User: The target is a putative bacterial DNA-binding protein of the MmcQ/YjbR family.

Target sequence: MSALDTLLAHALTYPEAWEDHPWGETVVKVRQKIFVFLGREAGEGCHVTVKLPRSGPFALDMPNVAATGYGLGRAGWVTAKFAAGEDVPLDLLRGWVKESYQAVAPKKLATLLGA

Starting nanobody, numbered sequentially along the chain: QVQLVESGGGLVQAGGSLRLSCAASGRTSSIYVVGWFRQAPGKEREIVGAIRWRDGSTYYADSVRGRVTISRDYAQNTVYLQMNSLKPEDTAVYYCAANTWSGGSPARMLLGFEYWGQGTQVTVSS

In silico complex, binder last:
Amino acid sequence: MSALDTLLAHALTYPEAWEDHPWGETVVKVRQKIFVFLGREAGEGCHVTVKLPRSGPFALDMPNVAATGYGLGRAGWVTAKFAAGEDVPLDLLRGWVKESYQAVAPKKLATLLGA
Amino acid sequence: QVQLVESGGGLVQAGGSLRLSCAASGRTSSIYVVGWFRQAPGKEREIVGAIRWRDGSTYYADSVRGRVTISRDYAQNTVYLQMNSLKPEDTAVYYCAANTWSGGSPARMLLGFEYWGQGTQVTVSS
């Protein structure tokens, strides 16, 4: 199971999460809002885009992580890129998906996850 | 710089149709994606759909899927939103927006747009 498949399965466990494919790119939404993008890079690499209001500063210190462009970085969105064969830190990324969900979802749904 | 001007809004009865236009000017050759958004009073602005400039492929939000069509007129640098089977719930200010930022994928551009029009009011009466 690829890292992307693992993160997709994880994202779909959140309340009212559902999968969509705008222009063929895999996203997961809560209601009408996207909380994670899961994309392939050229070759067998991948990228993950999430909203990190708490972990963003830490995430941005990593060399493969950049603020998402055109003002999305100021809203807390970051993109992490992984080359083919690169170790993907799945435990860290699952935590980031949870943080992004909590940031995007209606407060009632986010409260169901707890702190 | 890109400038966007919406037109075509107005009052329409439920079940009716309306076509909105978004005229782009300025550095229009740099546009990657044009989106249509709407905002009802007291609600958050939401995407209606978007069109990729180069290939004309479209994306539609679930709330309007099957009732709207987005298209582009190459000669006039204009994007259209055709709305059919209108409901009172479609009452909102409609905005067009554009991105010249490629972002590596058009889907990520859906998170934020650089250029916005002034909006055009659509009111659907029962």

Model: All structures and binding outcomes here are predicted from modeled complexes, not measured.

User: Where does the nanobody with Ala107Gly and Leu111Val stand relative to the starting design?

Model: Behind it, in predicted binding. In the binder's CDR3, Ala107 rests against target Pro22, Glu25 and Phe37, while Leu111 meets a hydrophobic patch of target Ile34, Phe37, Leu72 and Trp77. Both mutations trim nonpolar surface, but no reliable pose emerges to show which matters.

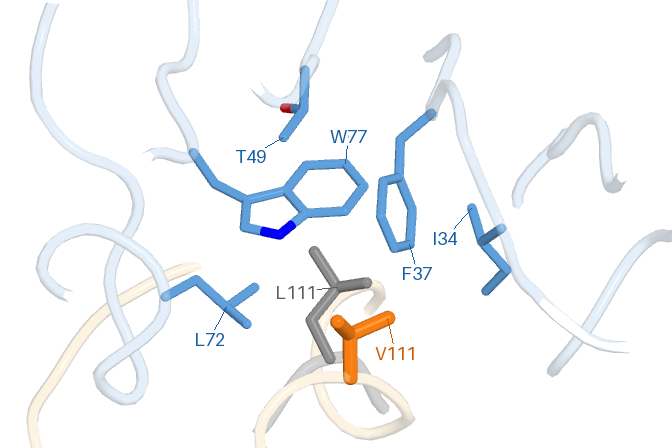
Leu111Val, with the old side chain gray, the new one orange, and target residues including Ile34, Phe37, Leu72 and Trp77 blue. Here and below, any dashes link polar atoms that lie close in one sampled model; the discussion ignores those that don't recur across predictions.

User: Is Pro106Ala with Leu111Phe an upgrade over the running best?

Model: No, it's a large predicted downgrade, with no dependable pose. Binder Pro106 lies against target Trp23. Alanine may loosen CDR3, and phenylalanine may crowd the hydrophobic patch.

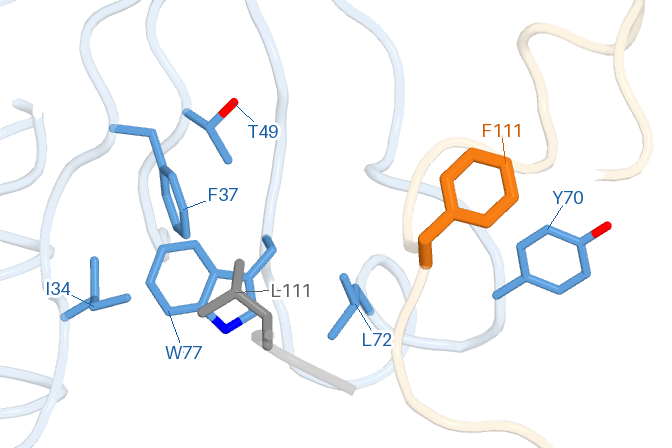
Leu111Phe laid onto the earlier pose, near target Phe37, Leu72 and Trp77.

User: Does Pro106Ile with Leu111Met gain or lose affinity?

Model: It loses much of its predicted affinity, and its placement is uncertain. Both positions stay nonpolar, which suggests that hydrophobicity alone cannot replace the original shapes.

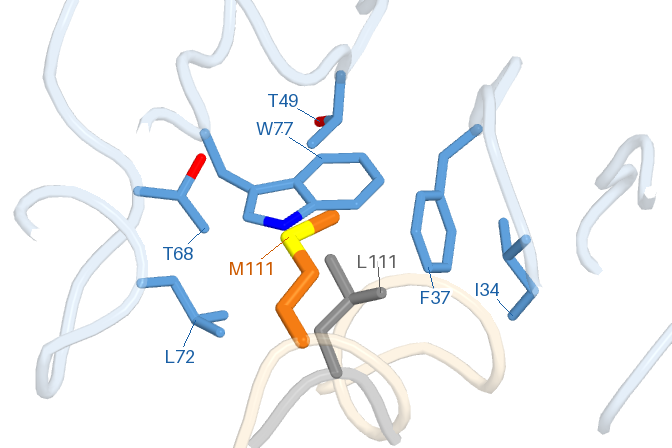
Leu111Met laid onto the earlier pose, near target Ile34, Phe37 and Trp77.

User: Does Tyr59Gly with Leu111Trp show enhanced affinity?

Model: No, predicted affinity is greatly diminished, with no convincing pose. Tyr59 in CDR2 hydrogen-bonds to target Asp20 and Lys29 and leans on Pro22 and Trp23. Glycine removes that whole side chain, while tryptophan may be too bulky at 111.

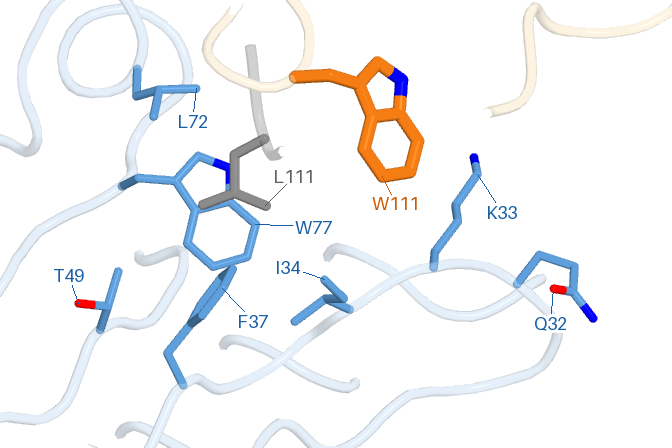
Leu111Trp laid onto the earlier pose, near target Lys33, Ile34 and Phe37.

User: Estimate whether Ser57Val with Leu110Gln improves, impairs or maintains binding.

Model: It is predicted to impair binding severely, leaving the pose unresolved. Ser57 in CDR2 hydrogen-bonds to target Trp23, and Leu110 in CDR3 covers target Pro22 and Trp23. Losing the hydroxyl or burying a polar amide could each be costly.

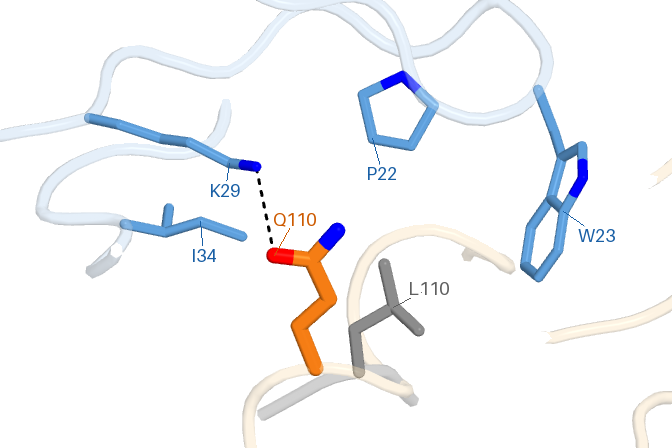
Leu110Gln beside target Pro22 and Trp23.

User: Where does Tyr59Asn with Glu114His stand against the running best?

Model: Far behind in the predictions, with no trustworthy pose. Asparagine can hydrogen-bond but probably lacks tyrosine's reach toward target Asp20 and Lys29. Histidine may also disturb the contact between Glu114 in CDR3 and target Tyr70.

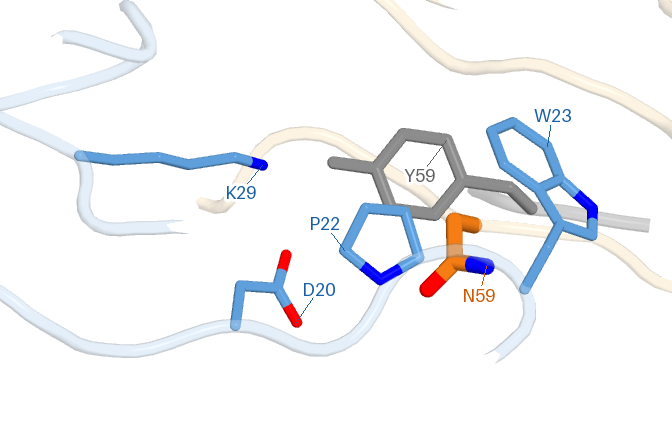
Tyr59Asn beside target Asp20, Pro22, Trp23 and Lys29.

User: Is Arg52Met with Pro106Met an upgrade?

Model: No, it's a steep computed downgrade. Arg52 in CDR2 and Pro106 in CDR3 both touch target Trp23. Flexible methionines may hold that ring poorly, though the complex is too uncertain to tell.

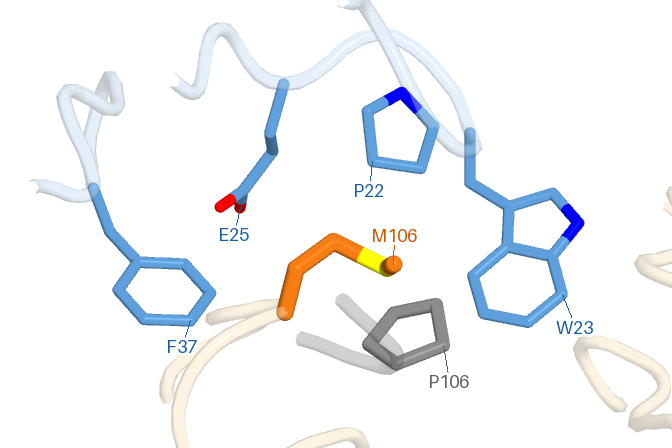
Pro106Met beside target Pro22, Trp23, Glu25 and Phe37.

User: Does Tyr59Glu alone gain or lose affinity?

Model: It loses predicted affinity heavily and finds no clear pose, so binder Tyr59 matters in its own right. Glutamate has no ring to lay against target Pro22 and Trp23, and Asp20 may repel it despite the nearby Lys29.

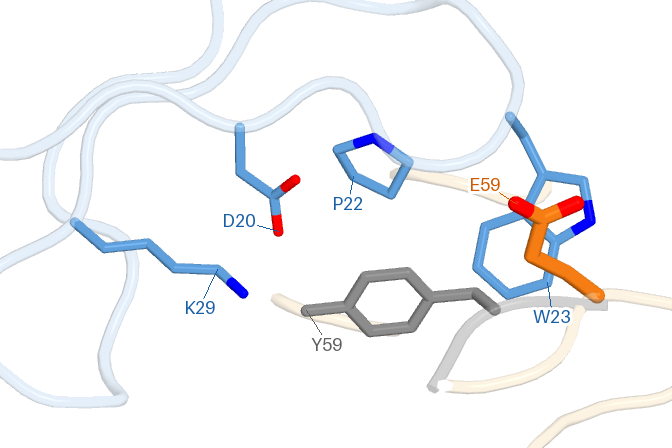
Tyr59Glu beside target Asp20, Pro22, Trp23 and Lys29.

User: Does Leu110Ile show enhanced affinity?

Model: No, modeled affinity is sharply diminished, and the binder cannot be placed reliably. Isoleucine has leucine's size but branches closer to the backbone, so the fit against target Pro22 and Trp23 appears to depend on exact shape.

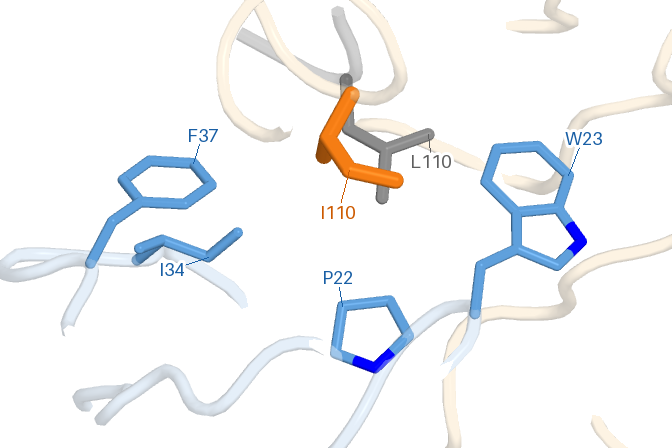
Leu110Ile beside target Pro22, Trp23, Ile34 and Phe37.

User: Estimate how Leu111Val alone affects binding.

Model: It is expected to maintain binding, and the starting design remains the running best. Valine still reaches target Ile34, Phe37, Leu72 and Trp77. This points to Ala107Gly, alone or in combination, as the trouble in the first design.

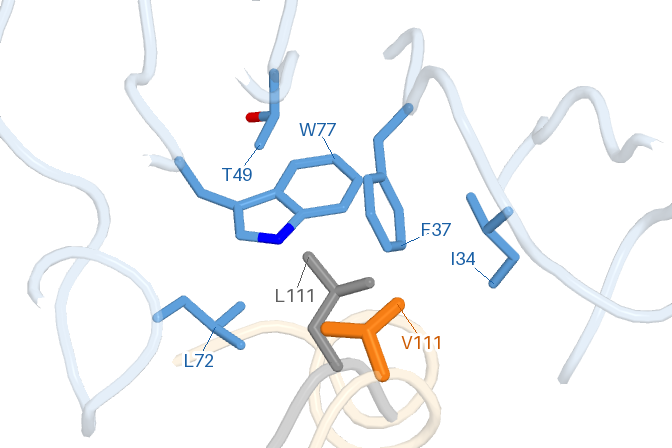
Leu111Val among target Ile34, Phe37, Leu72 and Trp77.

User: Where does Val33Leu with Glu114Asp stand?

Model: Ahead in predicted binding, so both mutations enter the running best. In CDR1, Val33 only grazes target Trp23, whereas the longer leucine settles against it. Binder residue 114 trades its contact with target Tyr70 for a salt bridge to Arg74. Either gain could explain the result, which comes despite binder Ala50 and Arg52 leaving target Trp23, and binder Trp101 leaving target Tyr70.

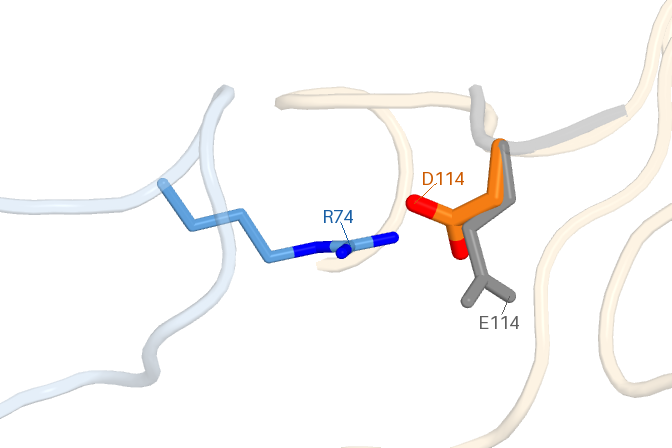
Glu114Asp beside target Arg74, with the old binder laid onto the new pose.

User: Is Ser57Phe an upgrade over this running best?

Model: No, it's a major predicted downgrade, without a settled pose. Phenylalanine cannot make serine's side-chain hydrogen bond to target Trp23. As with valine earlier, a larger nonpolar residue seems ill suited here.

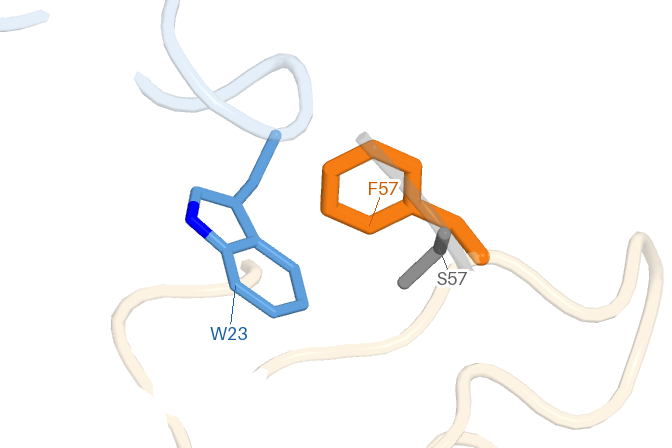
Ser57Phe beside target Trp23.

User: Does Leu111Arg gain or lose affinity?

Model: It loses a great deal of computed affinity, and no credible pose remains. Binder Leu111 now sits against target Phe37 and Trp77, where burying a long, charged side chain is probably expensive.

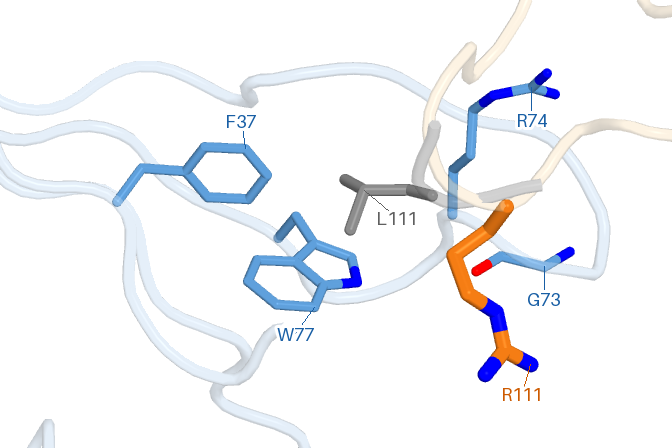
Leu111Arg laid onto the earlier pose, near target Phe37, Arg74 and Trp77.

User: Does Gly104Leu show enhanced affinity?

Model: Yes, predicted affinity is greatly enhanced, and the mutation is carried forward. Gly104 in CDR3 has no lasting contact, whereas leucine reaches the target loop at Thr68 and Gly69. Binder Asn99 now rests on target Tyr70 and binder Thr100 hydrogen-bonds to it, although the Asp114 salt bridge is lost. The added nonpolar contact may seat CDR3 more closely along this loop.

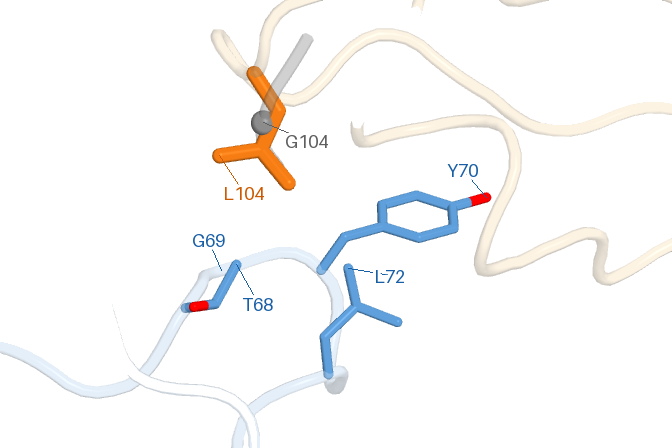
Gly104Leu beside target Thr68, Gly69, Tyr70 and Leu72.

User: Estimate how Pro106Gly with Leu111Val affects binding.

Model: The pair is predicted to impair it badly. Gly106 only brushes target Trp23, and renewed contact from binder Arg52 does not compensate. Val111 keeps target Phe37, Leu72 and Trp77 and adds Ile34. Since valine alone is neutral in the starting design, losing proline's ring and rigidity is the likelier cause.

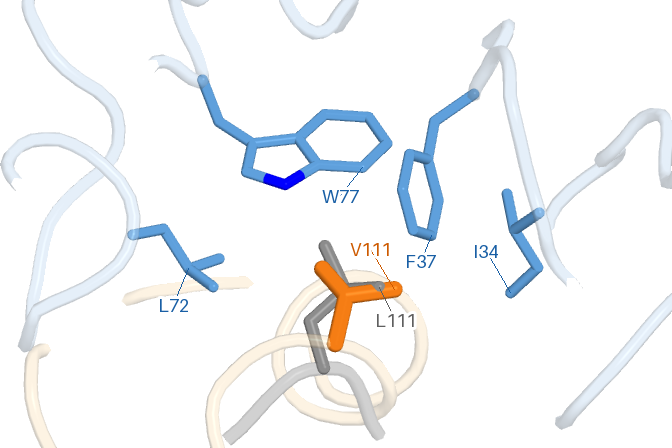
Leu111Val beside target Ile34, Phe37, Leu72 and Trp77.

User: Where does Pro106Gly with Arg108Lys stand?

Model: Far behind the running best in modeled binding, with an uncertain pose. Arg108 in CDR3 lies against target Phe37 and Thr49, and lysine keeps its charge. Losing binder Pro106 is again a plausible cause, though lysine may contribute.

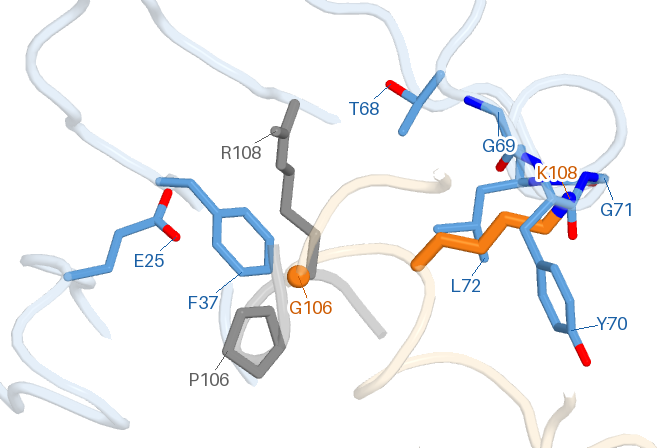
Arg108Lys and Pro106Gly laid onto the earlier pose, near target Glu25, Phe37 and Thr68.

User: Is Ser105Thr with Arg108Ile an upgrade?

Model: Yes, it's a predicted upgrade, and both mutations are kept. In CDR3, Thr105 retains serine's hydrogen bond to target Glu25 and adds packing against it, plausibly through the extra methyl group. Binder Ile108 loses target Thr49 but stays on Phe37, whose ring may suit a compact nonpolar neighbor. Neither mutation can be credited alone.

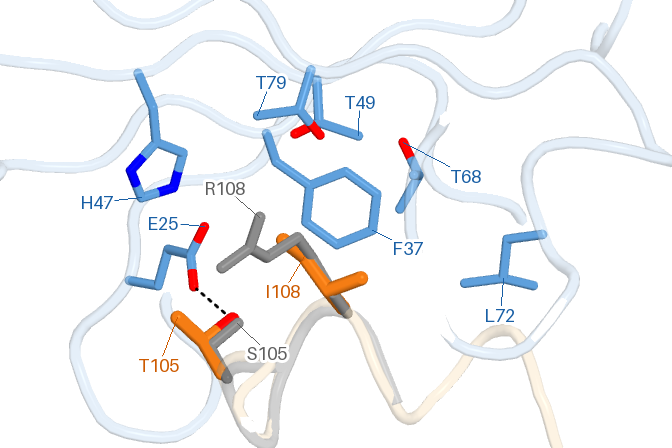
Arg108Ile and Ser105Thr beside target Glu25, Phe37 and Thr49.

User: Does Leu110Phe gain or lose affinity?

Model: It loses predicted affinity by a wide margin and has no well-defined pose. The broad ring probably cannot copy leucine's fit against target Pro22 and Trp23, consistent with the shape sensitivity suggested by isoleucine.

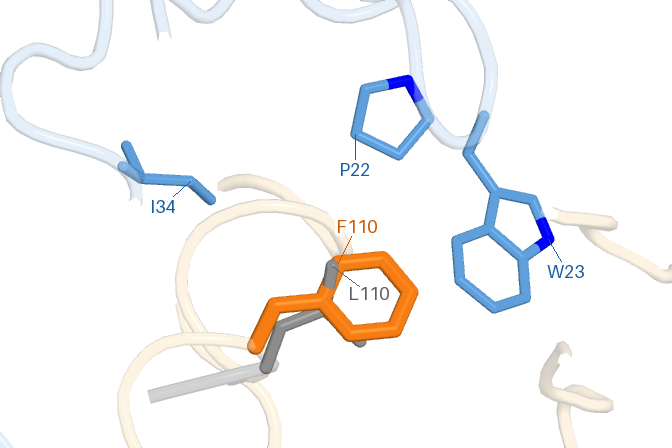
Leu110Phe beside target Pro22, Trp23 and Ile34.

User: Which design is best overall?

Model: The one carrying Val33Leu, Gly104Leu, Ser105Thr, Arg108Ile and Glu114Asp. Its interface is modeled with confidence, and its predicted binding is far better than the starting design's.

Final sequence: QVQLVESGGGLVQAGGSLRLSCAASGRTSSIYLVGWFRQAPGKEREIVGAIRWRDGSTYYADSVRGRVTISRDYAQNTVYLQMNSLKPEDTAVYYCAANTWSGLTPAIMLLGFDYWGQGTQVTVSS

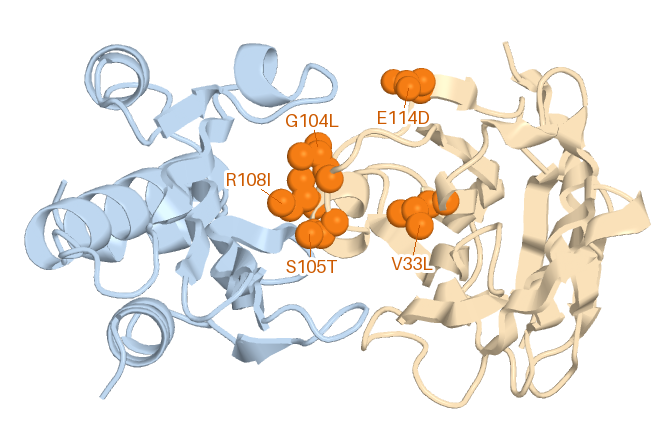
The final complex, with the target pale blue, the binder pale orange, and side chains that differ from the start as orange spheres.

User: What does this target want from a binder?

Model: The predictions favor a close fit around target Pro22 and Trp23. The binder supplies it with an aromatic, hydrogen-bonding Tyr59, a small polar Ser57, a rigid Pro106 and a precisely shaped Leu110, supported by Leu33 and Ala107. Against target Phe37, Leu72 and Trp77, they favor a modest aliphatic residue at binder position 111, leucine or valine.

They also favor leucine at binder position 104, reaching target Gly69 while binder Asn99, Thr100 and Asp114 engage target Tyr70. Binder Thr105 and Ile108 are favored as a pair, against target Glu25 and Phe37. Framework Glu44 forms a salt bridge to target Lys33, and framework Asp62 meets target Trp18 and Gln32, but neither is tested by mutation.

The predictions argue against replacing binder Tyr59 or Leu110, putting a bulky nonpolar residue at 57, or placing arginine at 111. From paired mutations only, they also discourage replacing Pro106, using glycine at 107, and putting methionine or aromatic residues at 111.